# Designing a minibinder against MoaE

The target was molybdenum cofactor biosynthesis protein MoaE from a Thermoplasmata archaeon.

Target sequence: MSPVQALKELGAPGLGGIVLFVGRVRPDRTRLGRVRALTYESHRALALEEFRALEAEARERYEVGRIVIWHRIGTVPVAEPSVVIGAASAHRRAAFDATSMLIERLKSDVPLWKSERVRPGRPLRRRPSRGPARSAG

Starting binder sequence: MSKEWEDLERDVDEVLAEAREEGEEYPGKLDAIYRKAMQKIMKIAFDYSKKIGVDYQALLAKLMEKLDKLFDELEAQ

Here is the predicted structure of the unmutated complex.
Amino acid sequence: MSPVQALKELGAPGLGGIVLFVGRVRPDRTRLGRVRALTYESHRALALEEFRALEAEARERYEVGRIVIWHRIGTVPVAEPSVVIGAASAHRRAAFDATSMLIERLKSDVPLWKSERVRPGRPLRRRPSRGPARSAG
Amino acid sequence: MSKEWEDLERDVDEVLAEAREEGEEYPGKLDAIYRKAMQKIMKIAFDYSKKIGVDYQALLAKLMEKLDKLFDELEAQ
């Protein structure tokens, strides 16, 4: 997964506006220590179906020519990209709006699960990400 | 509404019971058994969040707490 490769895939004649979102793993502090990696699990078949549906919806709602939705599965170290989402269009508003919609819908619709790793080896099972607030690292 | 919640609980309990039996029989394969159960839990949360109309991530978090508790017990054995 490379943001540079995503820009290449979004490039086309007539698509002068490109918007790219890159989500990178942050070294947040937890009660067990500083995050060193995130481990992502997904239901692959359902996730791919949802990605295709979101892409189709974005193309129907916005005037976009190309879309990228890439998410890593497995363990992603701190500072590495875990997600790349982008859209290319003739006009920048469509690219911004499509990318924004895709980011929000990925959070709500795509069956992904993440867990924080603070030590080498087996990932921590999910700990209270819905409990105490975490600060950016 | 209580029917969908009861069906959800039944489906989750079945996944947990299966994972417990497999984990007790094959303690050297707990990582694989956990991932298999997690896949089933993710699908259950996905399907039932739509049927019930609740937030997917919130439902998934509750179900994953049950799975994690089971595997804490299995790893302690």
């Amino acid at each position: 997964m490379s943001p540079v490769q995503a820009l290449k895939e979004l490039g086309a004649p007539g698509l002068g506006g490109i918007v790219l979102f890159v989500g990178r793993v942050r070294p947040d502090r937890t009660r067990l220590g500083r995050v060193r990696a995130l481990t992502y699990e997904s239901h692959r078949a359902l996730a791919l179906e949802e990605f295709r549906a979101l892409e189709a919806e974005a193309r129907e709602r916005y005037e976009v020519g190309r879309i990228v939705i890439w998410h890593r599965i497995g363990t992603v170290p701190v500072a590495e990209p875990s997600v790349v989402i982008g859209a290319a269009s003739a006009h920048r508003r469509a690219a911004f709006d499509a990318t924004s919609m895709l980011i929000e819908r990925l959070k709500s619709d795509v069956p992904l699960w993440k867990s924080e790793r603070v030590r080498p080896g087996r990932p921590l099972r999910r700990r209270p990400s819905r409990g105490p607030a975490r600060s950016a690292g | 509404m209580s029917k969908e919640w009861e069906d959800l609980e039944r489906d989750v309990d079945e996944v947990l019971a299966e994972a417990r039996e497999e984990g007790e029989e094959y303690p050297g394969k707990l990582d694989a058994i956990y991932r298999k159960a997690m896949q089933k839990i993710m699908k259950i949360a996905f399907d039932y969040s739509k049927k019930i109309g609740v937030d997917y991530q919130a439902l998934l978090a509750k179900l994953m707490e049950k799975l994690d508790k089971l595997f804490d017990e299995l790893e302690a054995q």

Every structure and outcome described here was computed, and none was measured.

## Binder helices 2 and 3 and their connecting loop

Step 1 made L60V and F71Y in binder helix 3. The starting design could not be placed reliably on the target, so neither old residue had known partners. Predicted affinity was lower. The variant also lacked a dependable placement, leaving no contacts to explain the result.

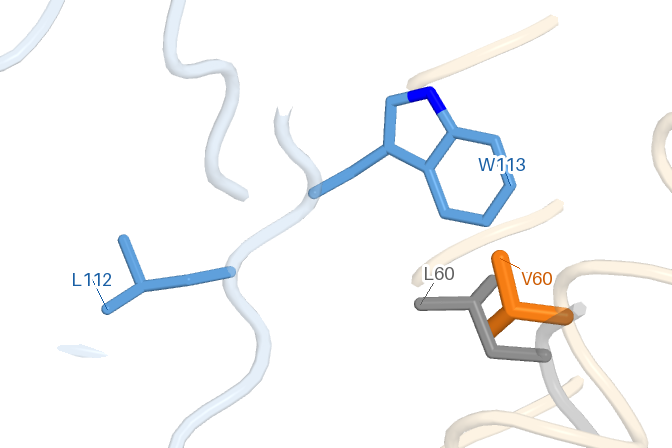
L60V near target Leu112 and Trp113, with the old side chain gray, the new one orange and target residues blue, as in all close-ups. In every panel, a dashed line is a polar contact in that particular model; the description keeps to bonds found in a majority of the models.

Step 2 returned to the start with R35Q and F46I in helix 2, again without known partners. The predicted effect was negative. Placement remained uncertain, and the starting design stayed the incumbent, the best design so far.

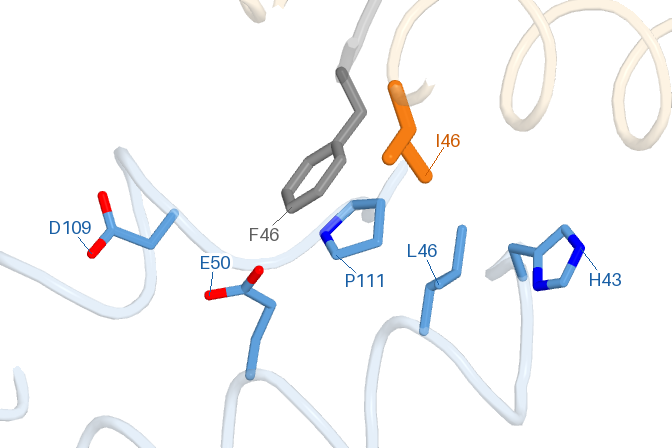
F46I near target His43, Leu46, Glu50 and Pro111.

Step 3 paired F46Y with the loop change D55S, at positions whose contacts were still undefined. The modelled interface improved, and this variant became the incumbent. Binder Tyr46 lay against target Leu46 and Pro111 and hydrogen-bonded to target Glu50, while binder Ser55 grazed target Ser108. Tyrosine keeps the aromatic ring and adds a hydroxyl, which plausibly suited a nonpolar patch edged by a carboxylate, although neither change was tested alone.

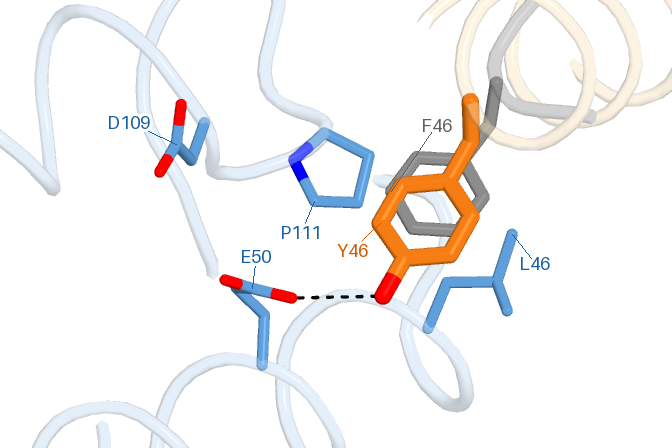
F46Y with target Leu46, Glu50, Asp109 and Pro111.

## Along the target's strands and C-terminal loop

Step 4 made A61S and D72E. Binder Ala61 had rested on target Trp113, and binder Asp72 had formed a salt bridge with target Arg125. Predicted affinity was about the same, and the incumbent stayed. The serine only brushed the tryptophan and the glutamate found no lasting partner, suggesting that neither old contact contributed much.

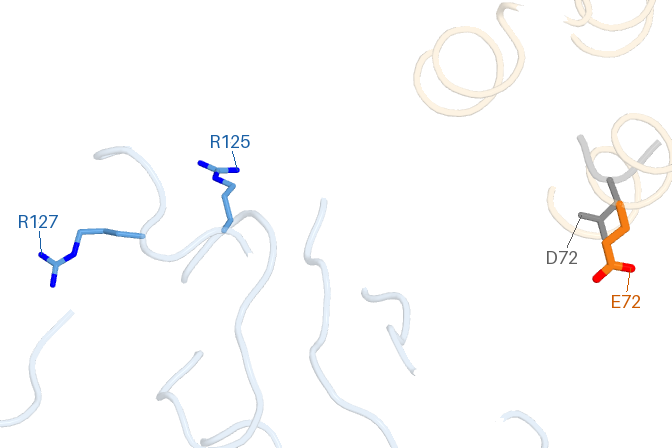
D72E with target Arg125 and Arg127.

Step 5 combined Y34L and K50E. Binder Tyr34 had lain against target Arg126 and hydrogen-bonded to its backbone, while binder Lys50 had lightly contacted target Glu50. The pair was predicted to impair binding and was dropped. No reliable binding arrangement emerged. Losing the tyrosine's contacts or bringing two negative charges together could have been responsible.

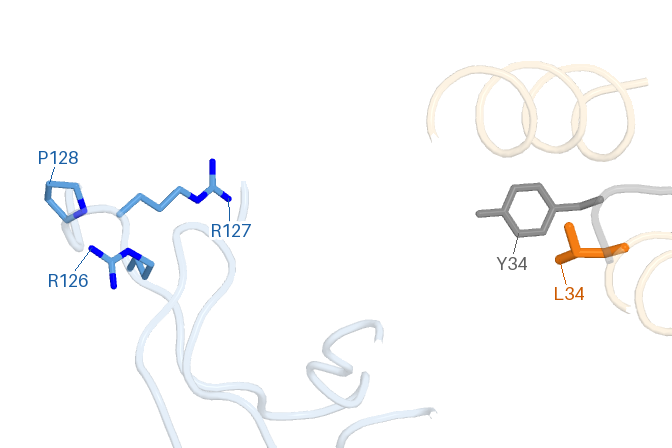
Y34L with target Arg126, Arg127 and Pro128.

Step 6 introduced Q39K and E75L. Binder Gln39 had hydrogen-bonded to the backbone of target Ser42, and binder Glu75 had just reached target Arg125. The modelled interaction got weaker, so the incumbent remained. The variant's placement was uncertain, but lysine may have been a poor substitute for a neutral amide against the strand backbone.

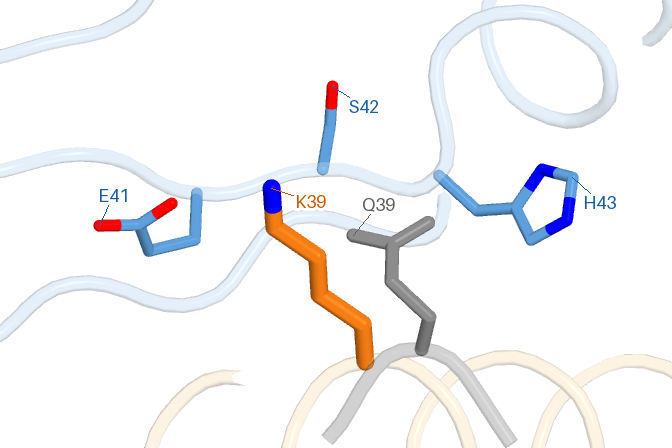
Q39K with target Glu41, Ser42 and His43.

## The target loop around Pro111

Step 7 made M42L and Y56T. Binder Met42 had contacted target Glu41, Ser42, His43 and Trp113, and binder Tyr56 had covered target Val110 and Pro111. Predicted affinity was far higher, and both changes entered the incumbent.

Binder Leu42 now nestled among target Ser42, His43, Pro111 and Leu112. Binder Thr56 touched target Asp109 and Pro111, hydrogen-bonded to the backbone of that aspartate, and formed a backbone-to-backbone hydrogen bond with target Ser108. Binder Tyr46 and Ser55 settled against target Glu50 and Ser108, respectively, while binder Ala61 left target Trp113. The smaller threonine probably let the backbones approach, and the branched leucine may have fitted its hollow better, but their shares could not be separated.

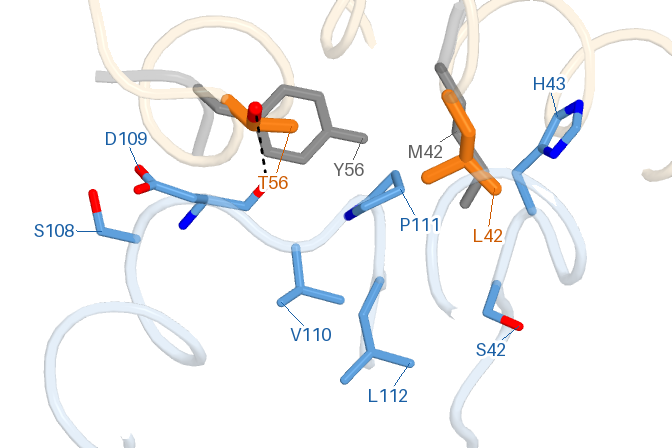
M42L and Y56T with target Ser42, His43 and Ser108 through Leu112.

Step 8 tried Q57E and E75K. Binder Gln57 had sat against target Ser108, their backbones hydrogen-bonded, and had also bonded to the backbones of target Val110 and Leu112. Binder Glu75 had no persistent partner. The predicted effect was strongly negative, and neither change was kept. The variant had no trustworthy placement. Glutamine's amide can donate hydrogen bonds to backbone carbonyls and a charged glutamate cannot, which offers a likely explanation.

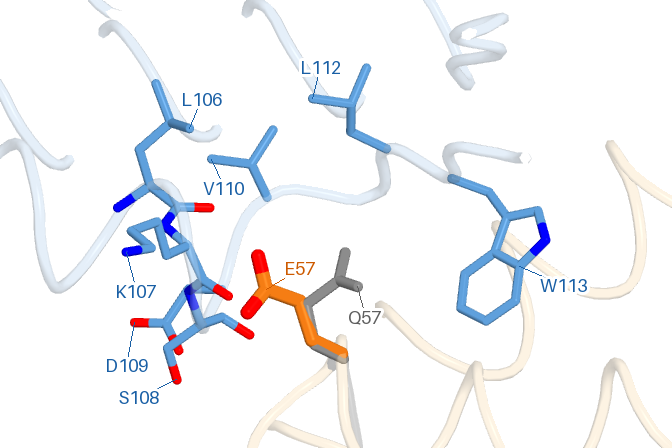
Q57E, with the variant laid onto the earlier design's pose, beside target Ser108, Val110 and Leu112.

Step 9 made T56R and E75Y, replacing the threonine that met target Ser108, Asp109 and Pro111, along with the unengaged glutamate. The modelled interface deteriorated sharply, and the incumbent stood. New contacts could not be assigned reliably. Arginine was perhaps too bulky for such a close backbone approach, as tyrosine may have been earlier.

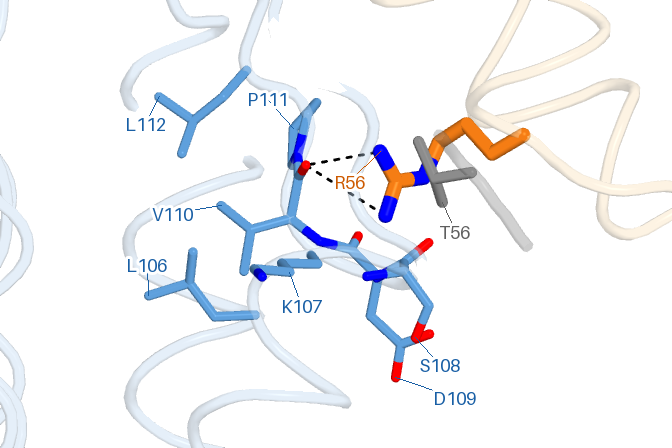
T56R with target Leu106 through Leu112.

## Target Trp113 and the surrounding rim

Step 10 brought in Y34V and K50I. Binder Tyr34 had leaned on target Arg126, and binder Lys50 by now had a salt bridge with target Glu50. Predicted affinity was lower, and the pair was discarded. Neither new residue held a contact. Binder Asp31 also lost its packing with target Arg127, and binder Asp68 its salt bridge with target Arg126. Together with step 5, this suggested that at least one of the replaced residues was useful.

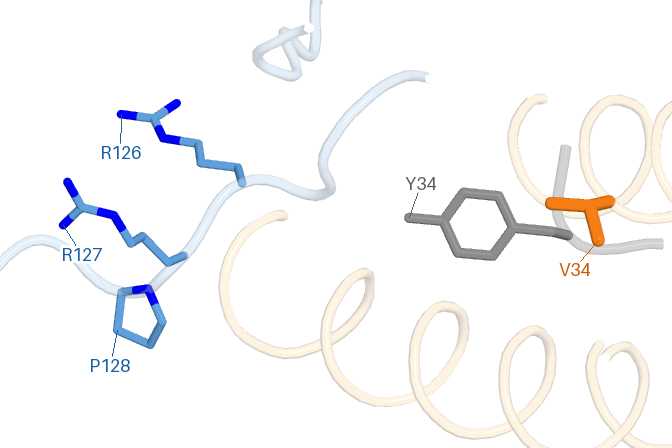
Y34V with target Arg126, Arg127 and Pro128.

Step 11 made L60M and F71V. Binder Leu60 had rested against target Trp113, whereas binder Phe71 had no regular target partner. The modelled interaction got much weaker, leaving the incumbent in place.

The methionine still met Trp113, and the valine reached target Arg125. Other contacts appeared, including a salt bridge from binder Glu75 to target Arg122. However, the losses included binder Leu42's contact with target His43 and binder Lys50's bridge to target Glu50. The binder may have shifted into a poorer fit.

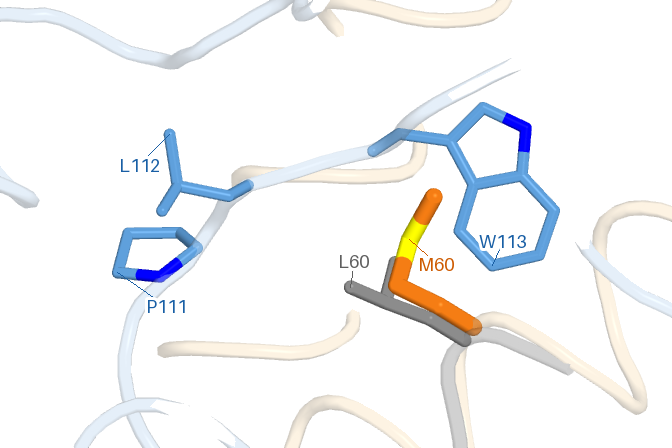
L60M with target Pro111, Leu112 and Trp113.

Step 12 combined Q39R and L60I, whose old side chains had engaged the target's Ser42 backbone and Trp113, respectively. These changes were predicted to impair binding severely and were not retained. The arginine traded the backbone bond for a salt bridge with target Glu41, and the isoleucine touched target Pro111 and Trp113. Among other shifts, binder Leu42 again left target His43. The lost hydrogen bond, the altered shape at position 60, or both may have unsettled the central packing.

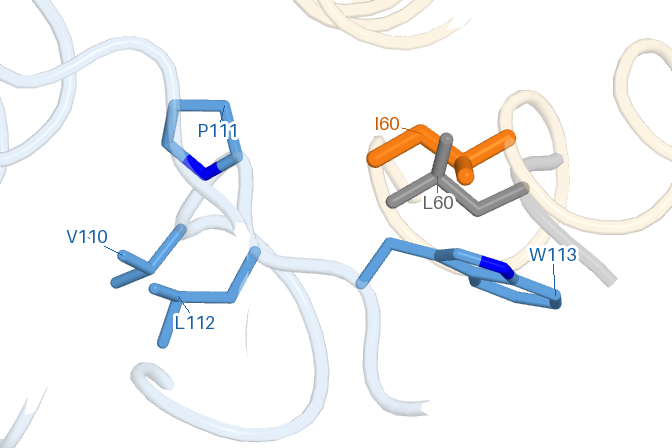
L60I with target Val110 through Trp113.

## Around target His43 and Leu46

Step 13 made D31Y and L42I. Binder Asp31 had formed a salt bridge with target Arg127, and binder Leu42 had contacted target Ser42, His43, Pro111 and Leu112. Predicted affinity was far lower, and the incumbent was kept. The tyrosine met target Pro123 instead, while the isoleucine touched target Glu41, Pro111 and Trp113, partly echoing the earlier methionine. Isoleucine branches nearer the backbone than leucine and may have filled the hollow poorly, though the missing salt bridge could also have mattered.

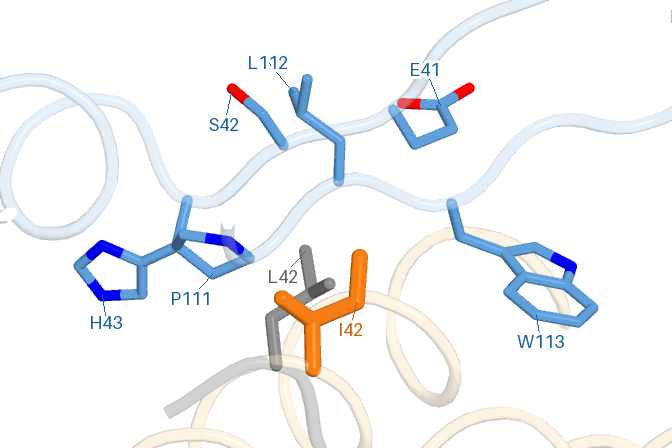
L42I with target Glu41 through His43 and Pro111 through Trp113.

Step 14 introduced I33L and K43A. Binder Ile33 had no sustained target contact, and binder Lys43 had lain against target Leu46. The pair was predicted to improve binding and joined the incumbent.

The leucine remained unengaged, and the alanine only skimmed target His43 and Leu46. Binder Asp31 and Asp68 lost the same contacts as in step 10. The contacts therefore did not explain the gain. Alanine and leucine both favor helices, so a steadier helix 2 is one possibility.

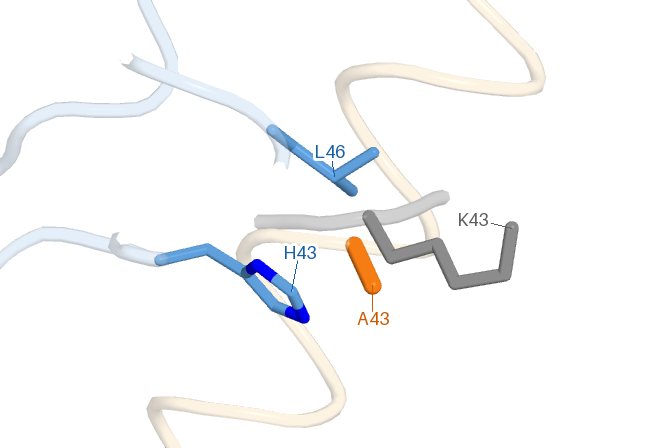
K43A with target His43 and Leu46.

Step 15 tested Y46R and D72A. Binder Tyr46 had spanned target Leu46, Glu50 and Pro111, hydrogen-bonding to the glutamate, while binder Asp72 no longer had a stable partner. The modelled interface deteriorated greatly, and both changes were dropped. The variant could not be positioned with confidence. Although arginine could in principle pair with the glutamate, it probably could not replace the ring's packing.

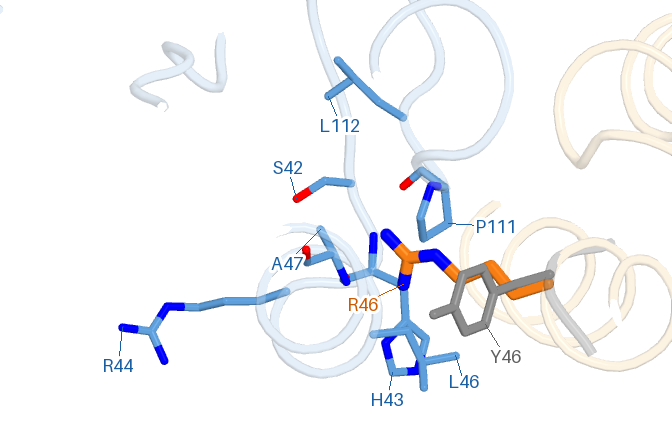
Y46R, with the variant laid onto the earlier design's pose, beside target His43, Leu46 and Pro111.

## Binder helix 3 beside target Arg125

Step 16 made E21A and D68N, at positions without lasting target contacts. The predicted effect was roughly neutral, so the incumbent stayed. The alanine, in helix 1, gained no partner. Binder Asn68 touched target Arg125, and binder Asp72 regained its salt bridge to that arginine. As in step 4, these contacts seemed to count for little.

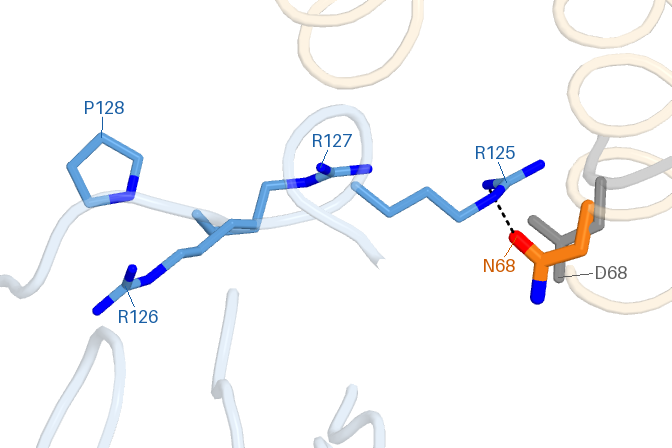
D68N with target Arg125 through Pro128.

Step 17 paired D68N with I52L, and again neither old residue had steadily engaged the target. Predicted affinity was essentially unchanged, and the variant was not adopted. Binder Leu52 made no persistent contact, while binder Asn68 touched target Arg125 and hydrogen-bonded to its backbone. Binder Ser55 exchanged packing for hydrogen bonds with target Ser108. Such bonds may have done little more than replace bonds to water.

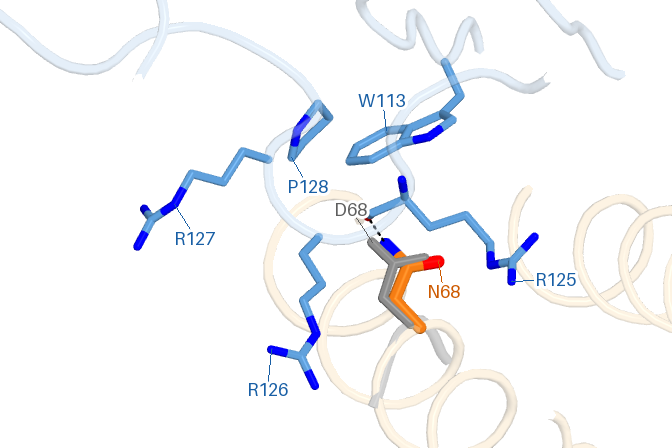
D68N with target Trp113 and Arg125 through Pro128.

## The whole interface

The best design came from step 14 and carried I33L, M42L, K43A, F46Y, D55S and Y56T. Its predicted affinity was far higher than that of the start, and its interface was modelled with confidence.

Final binder sequence: MSKEWEDLERDVDEVLAEAREEGEEYPGKLDALYRKAMQKILAIAYDYSKKIGVSTQALLAKLMEKLDKLFDELEAQ

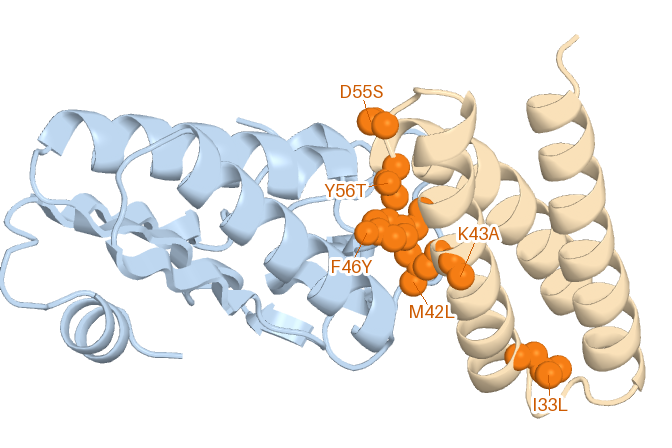
The final complex, with the target pale blue, the binder pale orange and side chains that differ from the start as orange spheres.

The predictions favored a binder that lay close along the target backbone from Ser108 to Leu112, using small polar residues at binder positions 55 and 56 and a glutamine amide at 57. Another amide, binder Gln39, held the backbone of target Ser42. For packing, they favored binder Leu42 between target His43 and Pro111, and binder Tyr46 with its ring on target Leu46 and Pro111 and its hydroxyl toward target Glu50. Binder Leu60 and Met64 covered target Trp113, and binder Met38 met target Glu41, although neither methionine was varied. Alanine suited binder position 43 when accompanied by Leu33.

Because changes came in pairs, individual preferences remained inferences. The predictions argued against charged residues at binder positions 39, 46, 56 and 57, bulk at 56, reshaping the leucines at 42 and 60, and replacing binder Tyr34 and Lys50 together. Extra contacts with target Arg125 brought no predicted benefit.